A tyrosine lay among the strands of the target site, offering a broad aromatic face between nonpolar neighbors and a rim of charged side chains. It belonged to an L,D-transpeptidase from a Clostridia bacterium, possibly a single domain of that enzyme, and the binder was a nanobody. All structures and outcomes described here were computed by a model, not measured.

Target sequence: MSRVVIQLSKAQLRIEKEDGTSLVFPVGVGRPDSPTRTGTFEIIGKETGVKRSAGTRTIYISMYGKICGIFGTAQARAVGRPTTRGCIAMLNKDIEVIYDMVDVGDMVEIIP

Starting nanobody, numbered sequentially along its chain: EVQLVESGGGLVQAGGSLRLSCVASGIDVETKALAWYRQPPGNERDWVATILGSYRSVADSVKGRFTVSRDNAKNTLYLQMNSLEPEDTATYYCWDYLLDIWGQGTLVTVSS

That tyrosine, the target's Y60, met the binder's A33 in CDR1, L52 in CDR2 and Y97 in CDR3. Nearby, the binder's K32 formed a salt bridge with the target's E47, and framework residue W47 rested on the target's G65 and K66. The starting design served as the first lead.

## Mutant 1: position 50

With T50->M in CDR2, predicted affinity fell sharply. The binder's threonine had hydrogen-bonded to the backbone of the target's G65 while touching I67, and the mutant could not be placed reliably. Methionine is longer and has no hydroxyl, so it probably lost the bond and crowded a close approach.

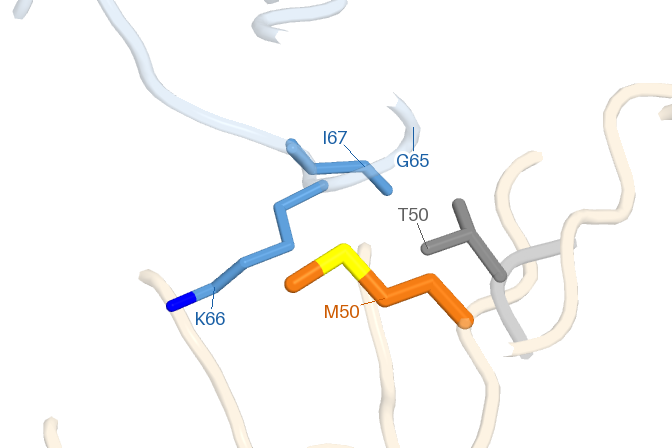
T50->M near the target's G65, K66 and I67, with the old side chain gray, the new one orange and target residues blue. Only one of the repeated predictions is pictured each time, with dashes for its possible hydrogen bonds; a bond that most other predictions lack is treated as absent in the text.

## Mutant 2: positions 97 and 99

Y97->F and L99->E, both in CDR3, came out ahead in the prediction, making this the current lead. F97 gave up tyrosine's hydrogen bond to the backbone of the target's G69, but kept Y60, I67 and C68 and reached C87. E99 lay against the target's R52, as leucine had, now with a complementary charge. The binder's D100 also gained a salt bridge to the target's R85. Either substitution could have supplied the benefit.

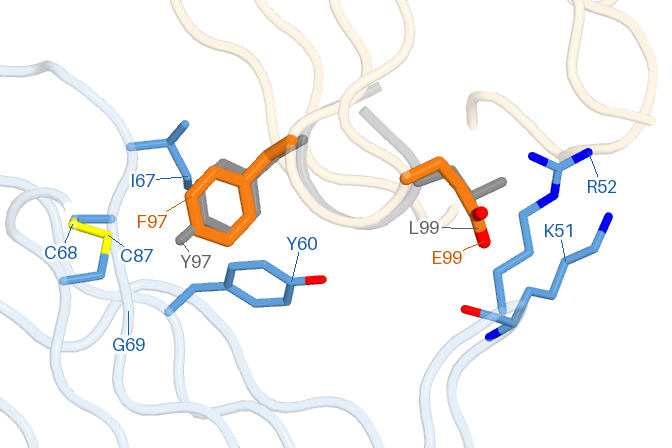
Y97->F and L99->E with the target's R52, Y60, I67, C68, G69 and C87.

## Mutant 3: positions 50 and 98

T50->F with L98->I was far inferior by the score. No dependable pose remained to show what replaced T50's hydrogen bond or L98's contact with the target's V50. Given the methionine result, a bulky ring at binder position 50 was the likelier cause, though it was not tested alone.

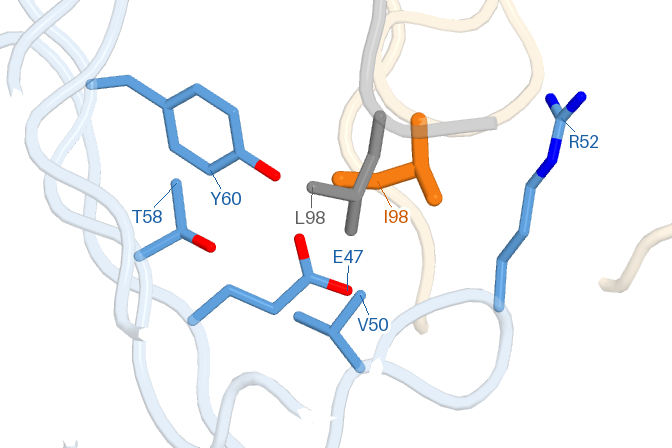
L98->I near the target's E47, V50, T58 and Y60.

## Mutant 4: position 26

G26->Y in CDR1 left computed binding essentially unchanged, and the current lead stayed. The glycine's backbone had hydrogen-bonded to the target's K51, whereas tyrosine made no lasting contact. That peripheral bond appeared to be dispensable.

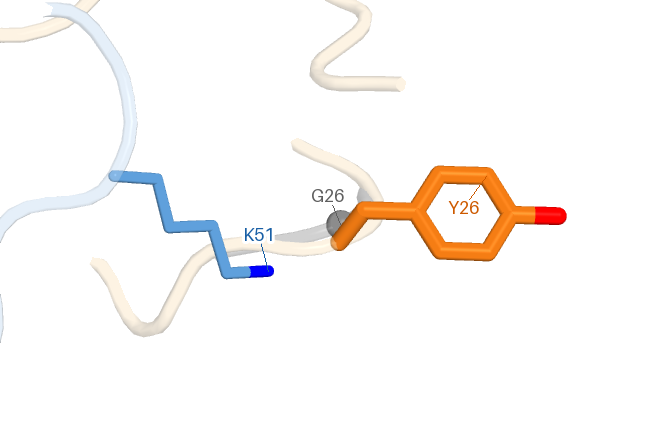
G26->Y beside the target's K51.

## Mutant 5: position 52

The modelled interaction got stronger with L52->M in CDR2, which was carried forward. Methionine retained leucine's contacts with the target's I44 and Y60 and extended to G45. Its flexible, unbranched chain plausibly fitted the flat patch over that glycine better. The binder's F97 also reached the target's F71, while the G26 hydrogen bond and D100 salt bridge disappeared.

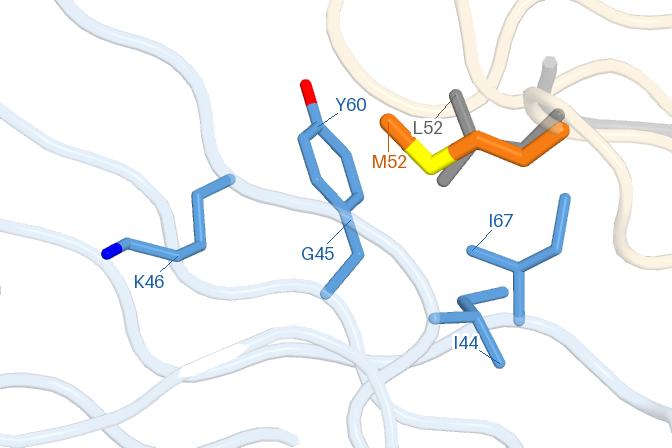
L52->M with the target's I44, G45 and Y60.

## Mutant 6: positions 55 and 98

Y55->R in CDR2, combined with L98->M, sent computed binding far down. Y55 had lain against the target's E42, I44 and S62, hydrogen-bonding to the serine. Arginine kept I44 and formed a salt bridge with E42, but lost S62. M98 spread from the target's V50 to T58 and Y60, the binder's S57 bonded to the target's G65 backbone, and F97 left the target's F71. The new contacts evidently did not repay the losses.

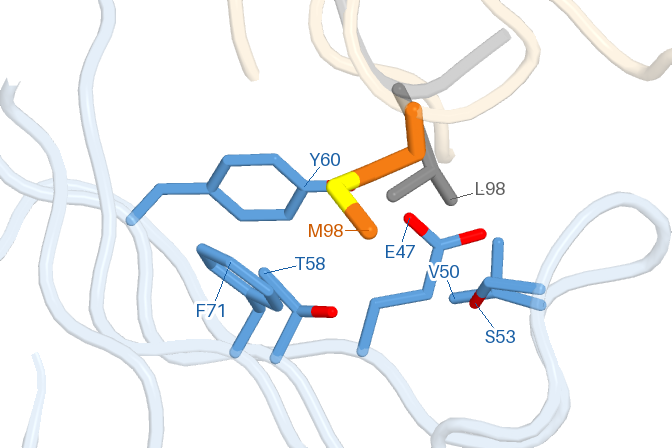
L98->M near the target's V50, T58, Y60 and F71.

## Mutant 7: positions 34 and 97

The pair L34->R and F97->I finished far behind in the prediction. Position 34 in CDR1 only grazed the target's I67 with either side chain. I97 held on to the target's Y60, I67 and F71 but lost C68 and C87, suggesting that it underfilled the space occupied by the ring. Arginine might also have disturbed the nanobody's own packing.

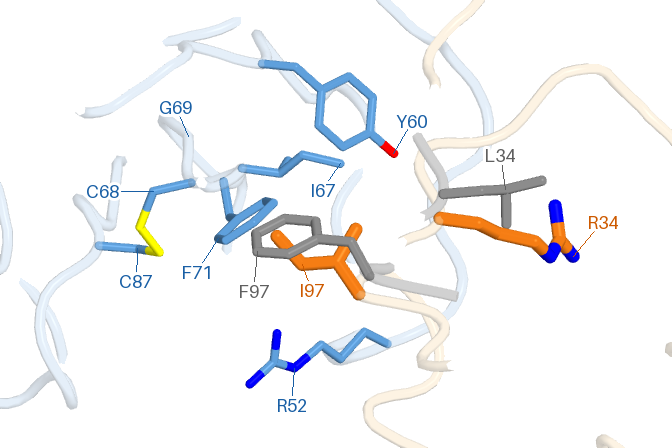
F97->I and L34->R with the target's Y60, I67, C68, F71 and C87.

## Mutant 8: positions 57 and 97

Predicted affinity fell steeply with S57->T and F97->G. In CDR2, threonine sat more firmly on the target's G65 than serine had, but G97 had no side chain to replace the ring's contacts. The binder's W95 and L98 picked up the target's I67 and Y60, respectively, apparently a poor exchange for the missing phenylalanine.

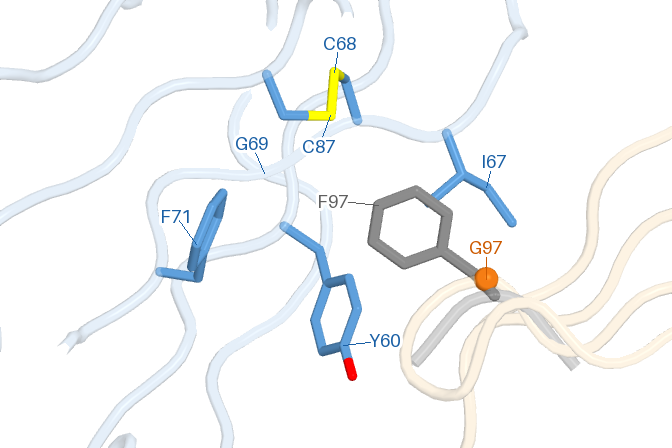
F97->G with the target's Y60, I67, C68, F71 and C87.

## Mutant 9: positions 57 and 97

With S57->Q and F97->T, the modelled interaction got much weaker, and the binder's placement became uncertain. A small, polar threonine seemed ill suited to the hydrophobic patch that F97 had covered. Glutamine's added length, where serine had just brushed the target's G65, could also have contributed.

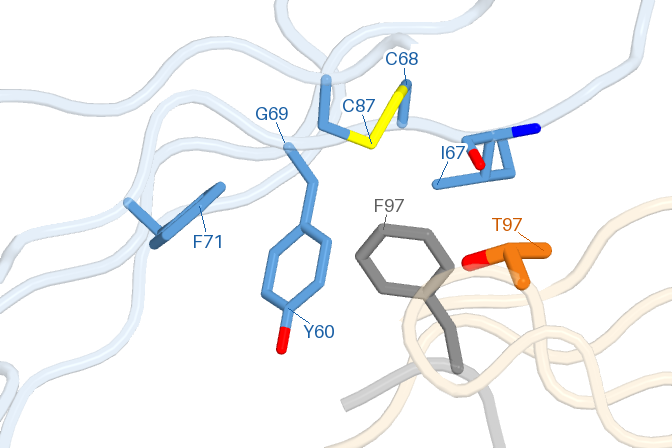
F97->T with the target's Y60, I67, C68, F71 and C87.

## Mutant 10: positions 33 and 97

A33->Q together with F97->I was markedly inferior by the score and gave no trustworthy pose. The binder's A33 had fitted against the target's Y60 and I67, where a long polar side chain might well clash. Because the ring at position 97 was removed too, the cost could not be apportioned.

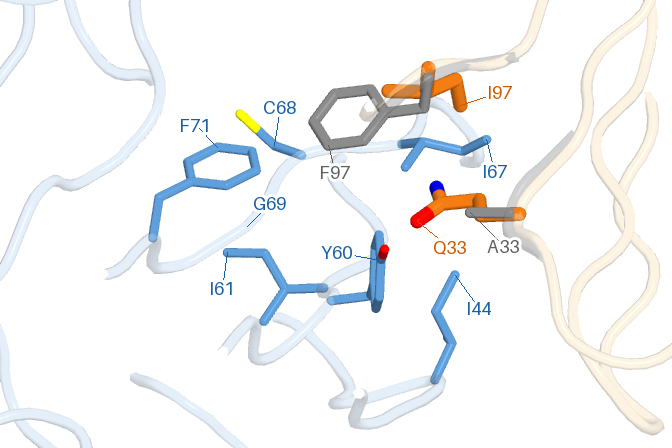
F97->I and A33->Q, laid onto the earlier design's pose, near the target's I44, Y60, I67 and F71.

## Mutant 11: positions 34 and 55

Computed binding went down heavily with L34->Y and Y55->R. Y34, like leucine, scarcely met the target's I67. R55 again traded the hydrogen bond to the target's S62 for a salt bridge with E42, and the binder's F97 again lost the target's F71. New bonds from the binder's S57 and D100 to the target's G65 backbone and R85 did not rescue it. The recurring pattern cast suspicion on arginine.

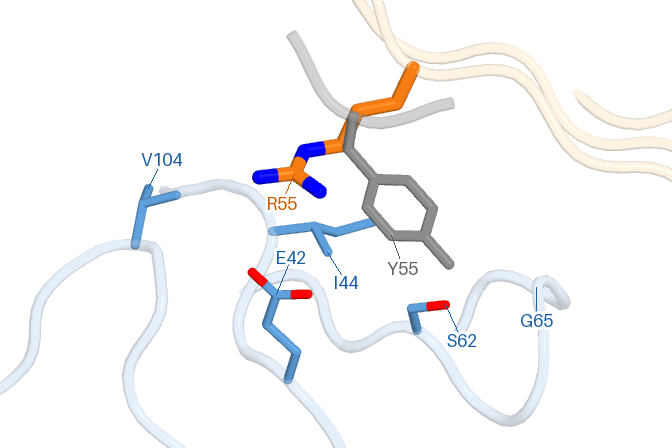
Y55->R with the target's E42, I44 and S62.

## Mutant 12: position 97

F97->L alone made predicted affinity fall a long way. The ring had touched the target's Y60, I67, C68, F71 and C87, and with leucine no convincing pose emerged. This isolated the position: hydrophobicity was insufficient, and the size and flatness of an aromatic ring probably mattered.

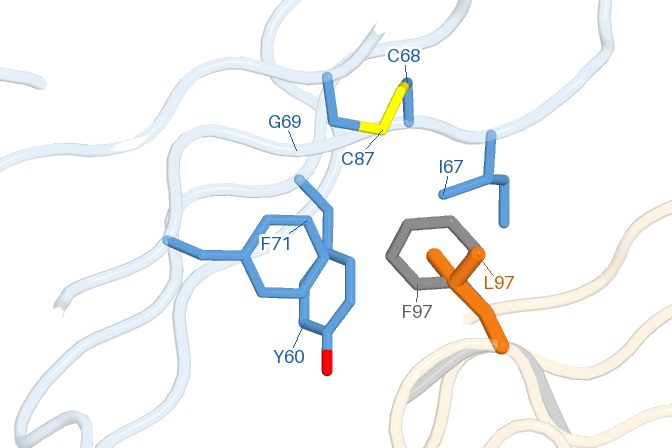
F97->L with the target's Y60, I67, C68, F71 and C87.

## Mutant 13: positions 55 and 98

Y55->R with L98->I came out well behind in the prediction. I98 added the target's T58 and Y60 to V50, and the binder's S57 bonded to the G65 backbone. As before, R55 paired with the target's E42 but lost S62, and F97 parted from the target's F71. Arginine had now fared badly with three different partners, suggesting that an exposed salt bridge could not replace tyrosine's ring and hydroxyl.

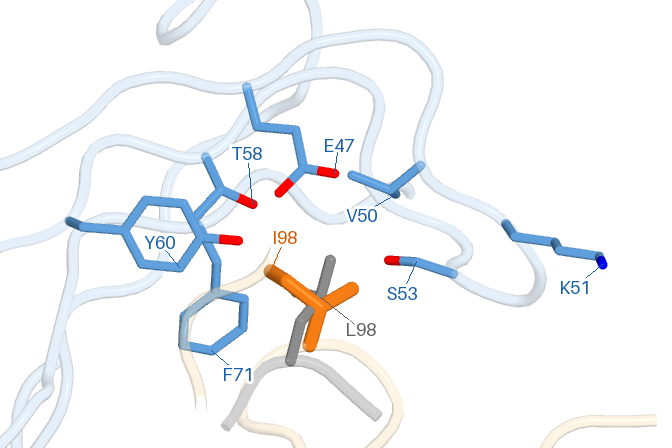
L98->I near the target's V50, T58, Y60 and F71.

## Mutant 14: positions 35 and 55

A35->Y in CDR1 and Y55->V greatly weakened the modelled interaction, leaving the pose unresolved. Valine had neither the reach nor the hydroxyl that Y55 had offered the target's S62. The binder's A35 had only skimmed the target's I67, but there may have been no room for a ring in its place. Either explanation was plausible.

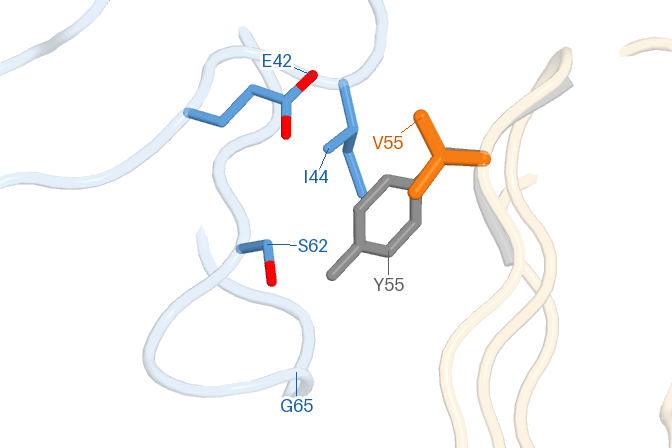
Y55->V, laid onto the earlier design's pose, with the target's E42, I44 and S62.

## Mutant 15: positions 98 and 99

L98->A and E99->D finished about level with the current lead in the prediction and were not adopted. Alanine lost the target's V50 and only lightly touched E47 and Y60. The shorter aspartate gave up glutamate's salt bridge to the target's R52. Neither original contact seemed essential.

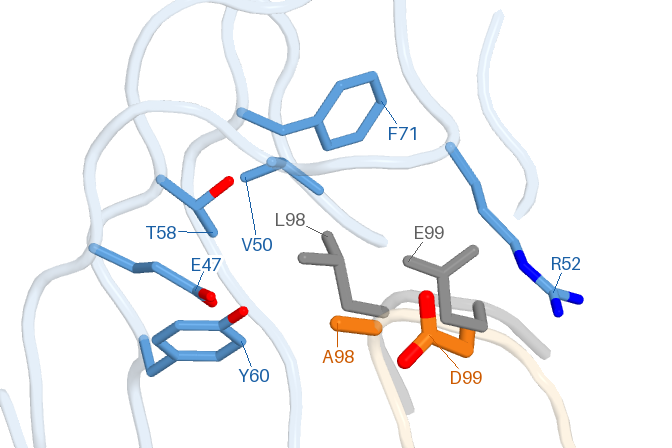
L98->A and E99->D near the target's E47, V50, R52 and Y60.

## Mutant 16: positions 50 and 57

For T50->Q with S57->A, computed binding dropped sharply and no reliable pose was found. Both original residues had faced the target's G65. Glutamine can hydrogen-bond, but was probably too long to reproduce threonine's bond to that backbone. This agreed with the other enlargements at binder position 50, although losing the serine hydroxyl might have added to the cost.

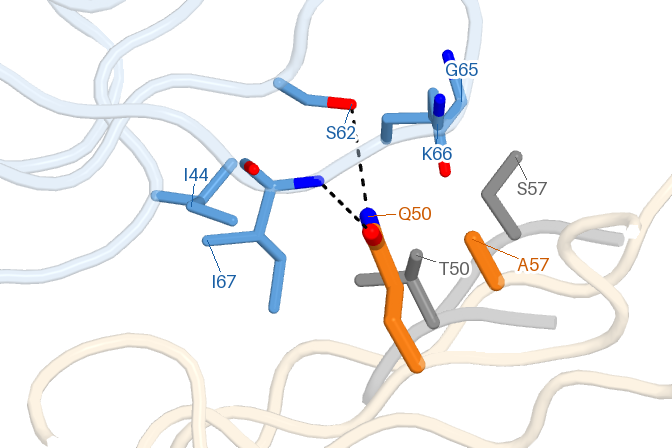
T50->Q and S57->A near the target's G65, K66 and I67.

## Mutant 17: position 57

S57->G was inferior by the score. Serine's light touch on the target's G65 vanished with glycine. So small a contact hardly explained the result, and added backbone flexibility in CDR2 may have played a part.

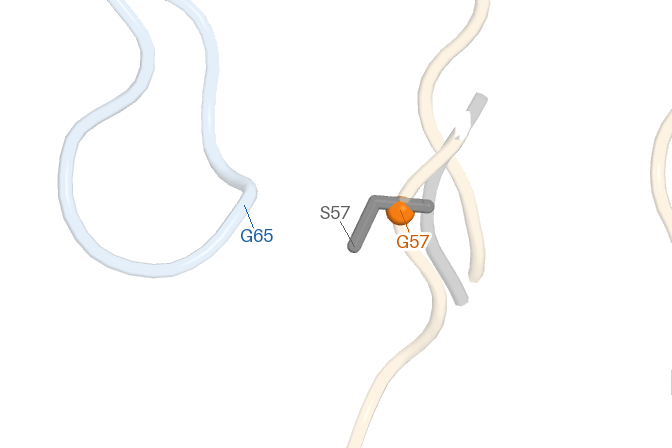
S57->G beside the target's G65.

## Mutant 18: positions 33 and 98

Predicted affinity rose with A33->P and L98->A, and this mutant became the current lead. Proline kept alanine's contacts with the target's Y60 and I67, perhaps filling the space more snugly while stiffening CDR1. A98 lost the target's V50, but its backbone hydrogen-bonded to R52. L98->A had earlier been neutral alongside E99->D, which hinted at a role for proline without isolating it.

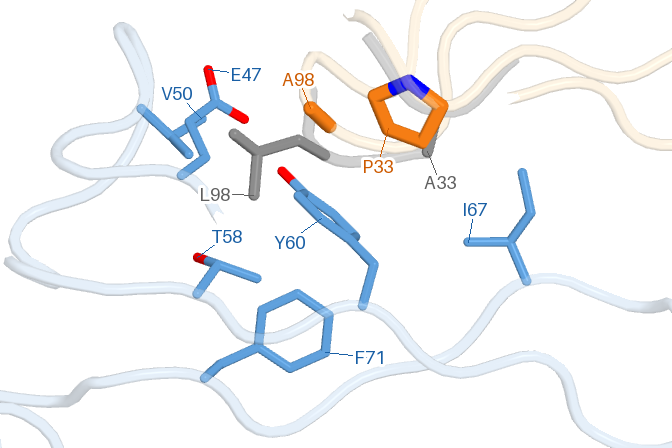
L98->A and A33->P near the target's V50, Y60 and I67.

## Mutant 19: positions 57 and 97

S57->N and F97->L fell far behind in the prediction. Asparagine settled against the target's G65 more closely than serine had. L97 kept the target's Y60, I67 and F71 but lost C68, and the binder's Y55 slipped off the target's E42. The result matched the earlier cost of leucine alone.

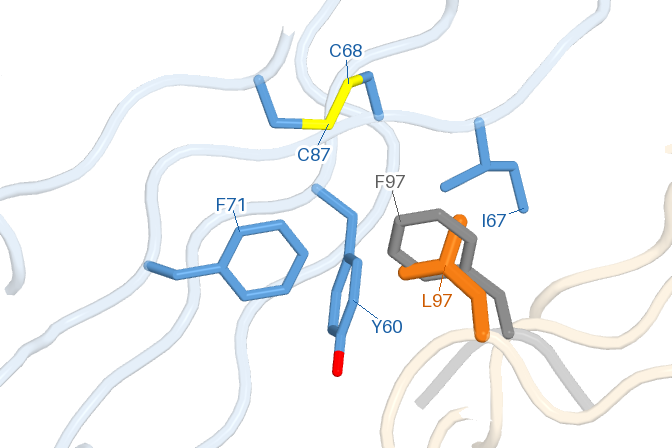
F97->L with the target's Y60, I67, C68 and F71.

## The resulting design

Mutant 18 was the best overall, far superior to the start by the score and with a confidently modelled interface. It carried A33->P, L52->M, Y97->F, L98->A and L99->E.

Final sequence: EVQLVESGGGLVQAGGSLRLSCVASGIDVETKPLAWYRQPPGNERDWVATIMGSYRSVADSVKGRFTVSRDNAKNTLYLQMNSLEPEDTATYYCWDFAEDIWGQGTLVTVSS

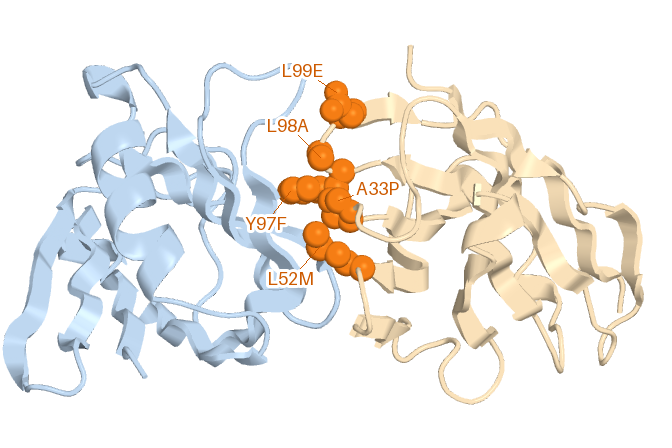
The whole final complex, with the target pale blue, the binder pale orange and side chains that differ from the start as orange spheres.

The predictions favored close nonpolar packing around the target's Y60 and I67. This called for an aromatic ring at binder position 97, reaching C68 and F71, a compact residue such as proline at 33, and methionine at 52, lying across I44, G45 and Y60. They also favored keeping two hydroxyl-bearing binder residues: T50 for the target's G65 backbone and Y55 for its S62. Serine was preferred to glycine at 57. The binder's K32 and W47 kept their contacts but were never varied.

Binder positions 26, 98 and 99 were more forgiving. There the best design used polar contacts with the target's K51 and R52, and needed no large side chain at 98. The predictions argued against nonaromatic residues at 97, longer or bulkier ones at 50, and trading Y55 for a charge pair. Enlarging positions 33 to 35 with long polar or aromatic side chains also fared badly, though only in combination with other suspect substitutions.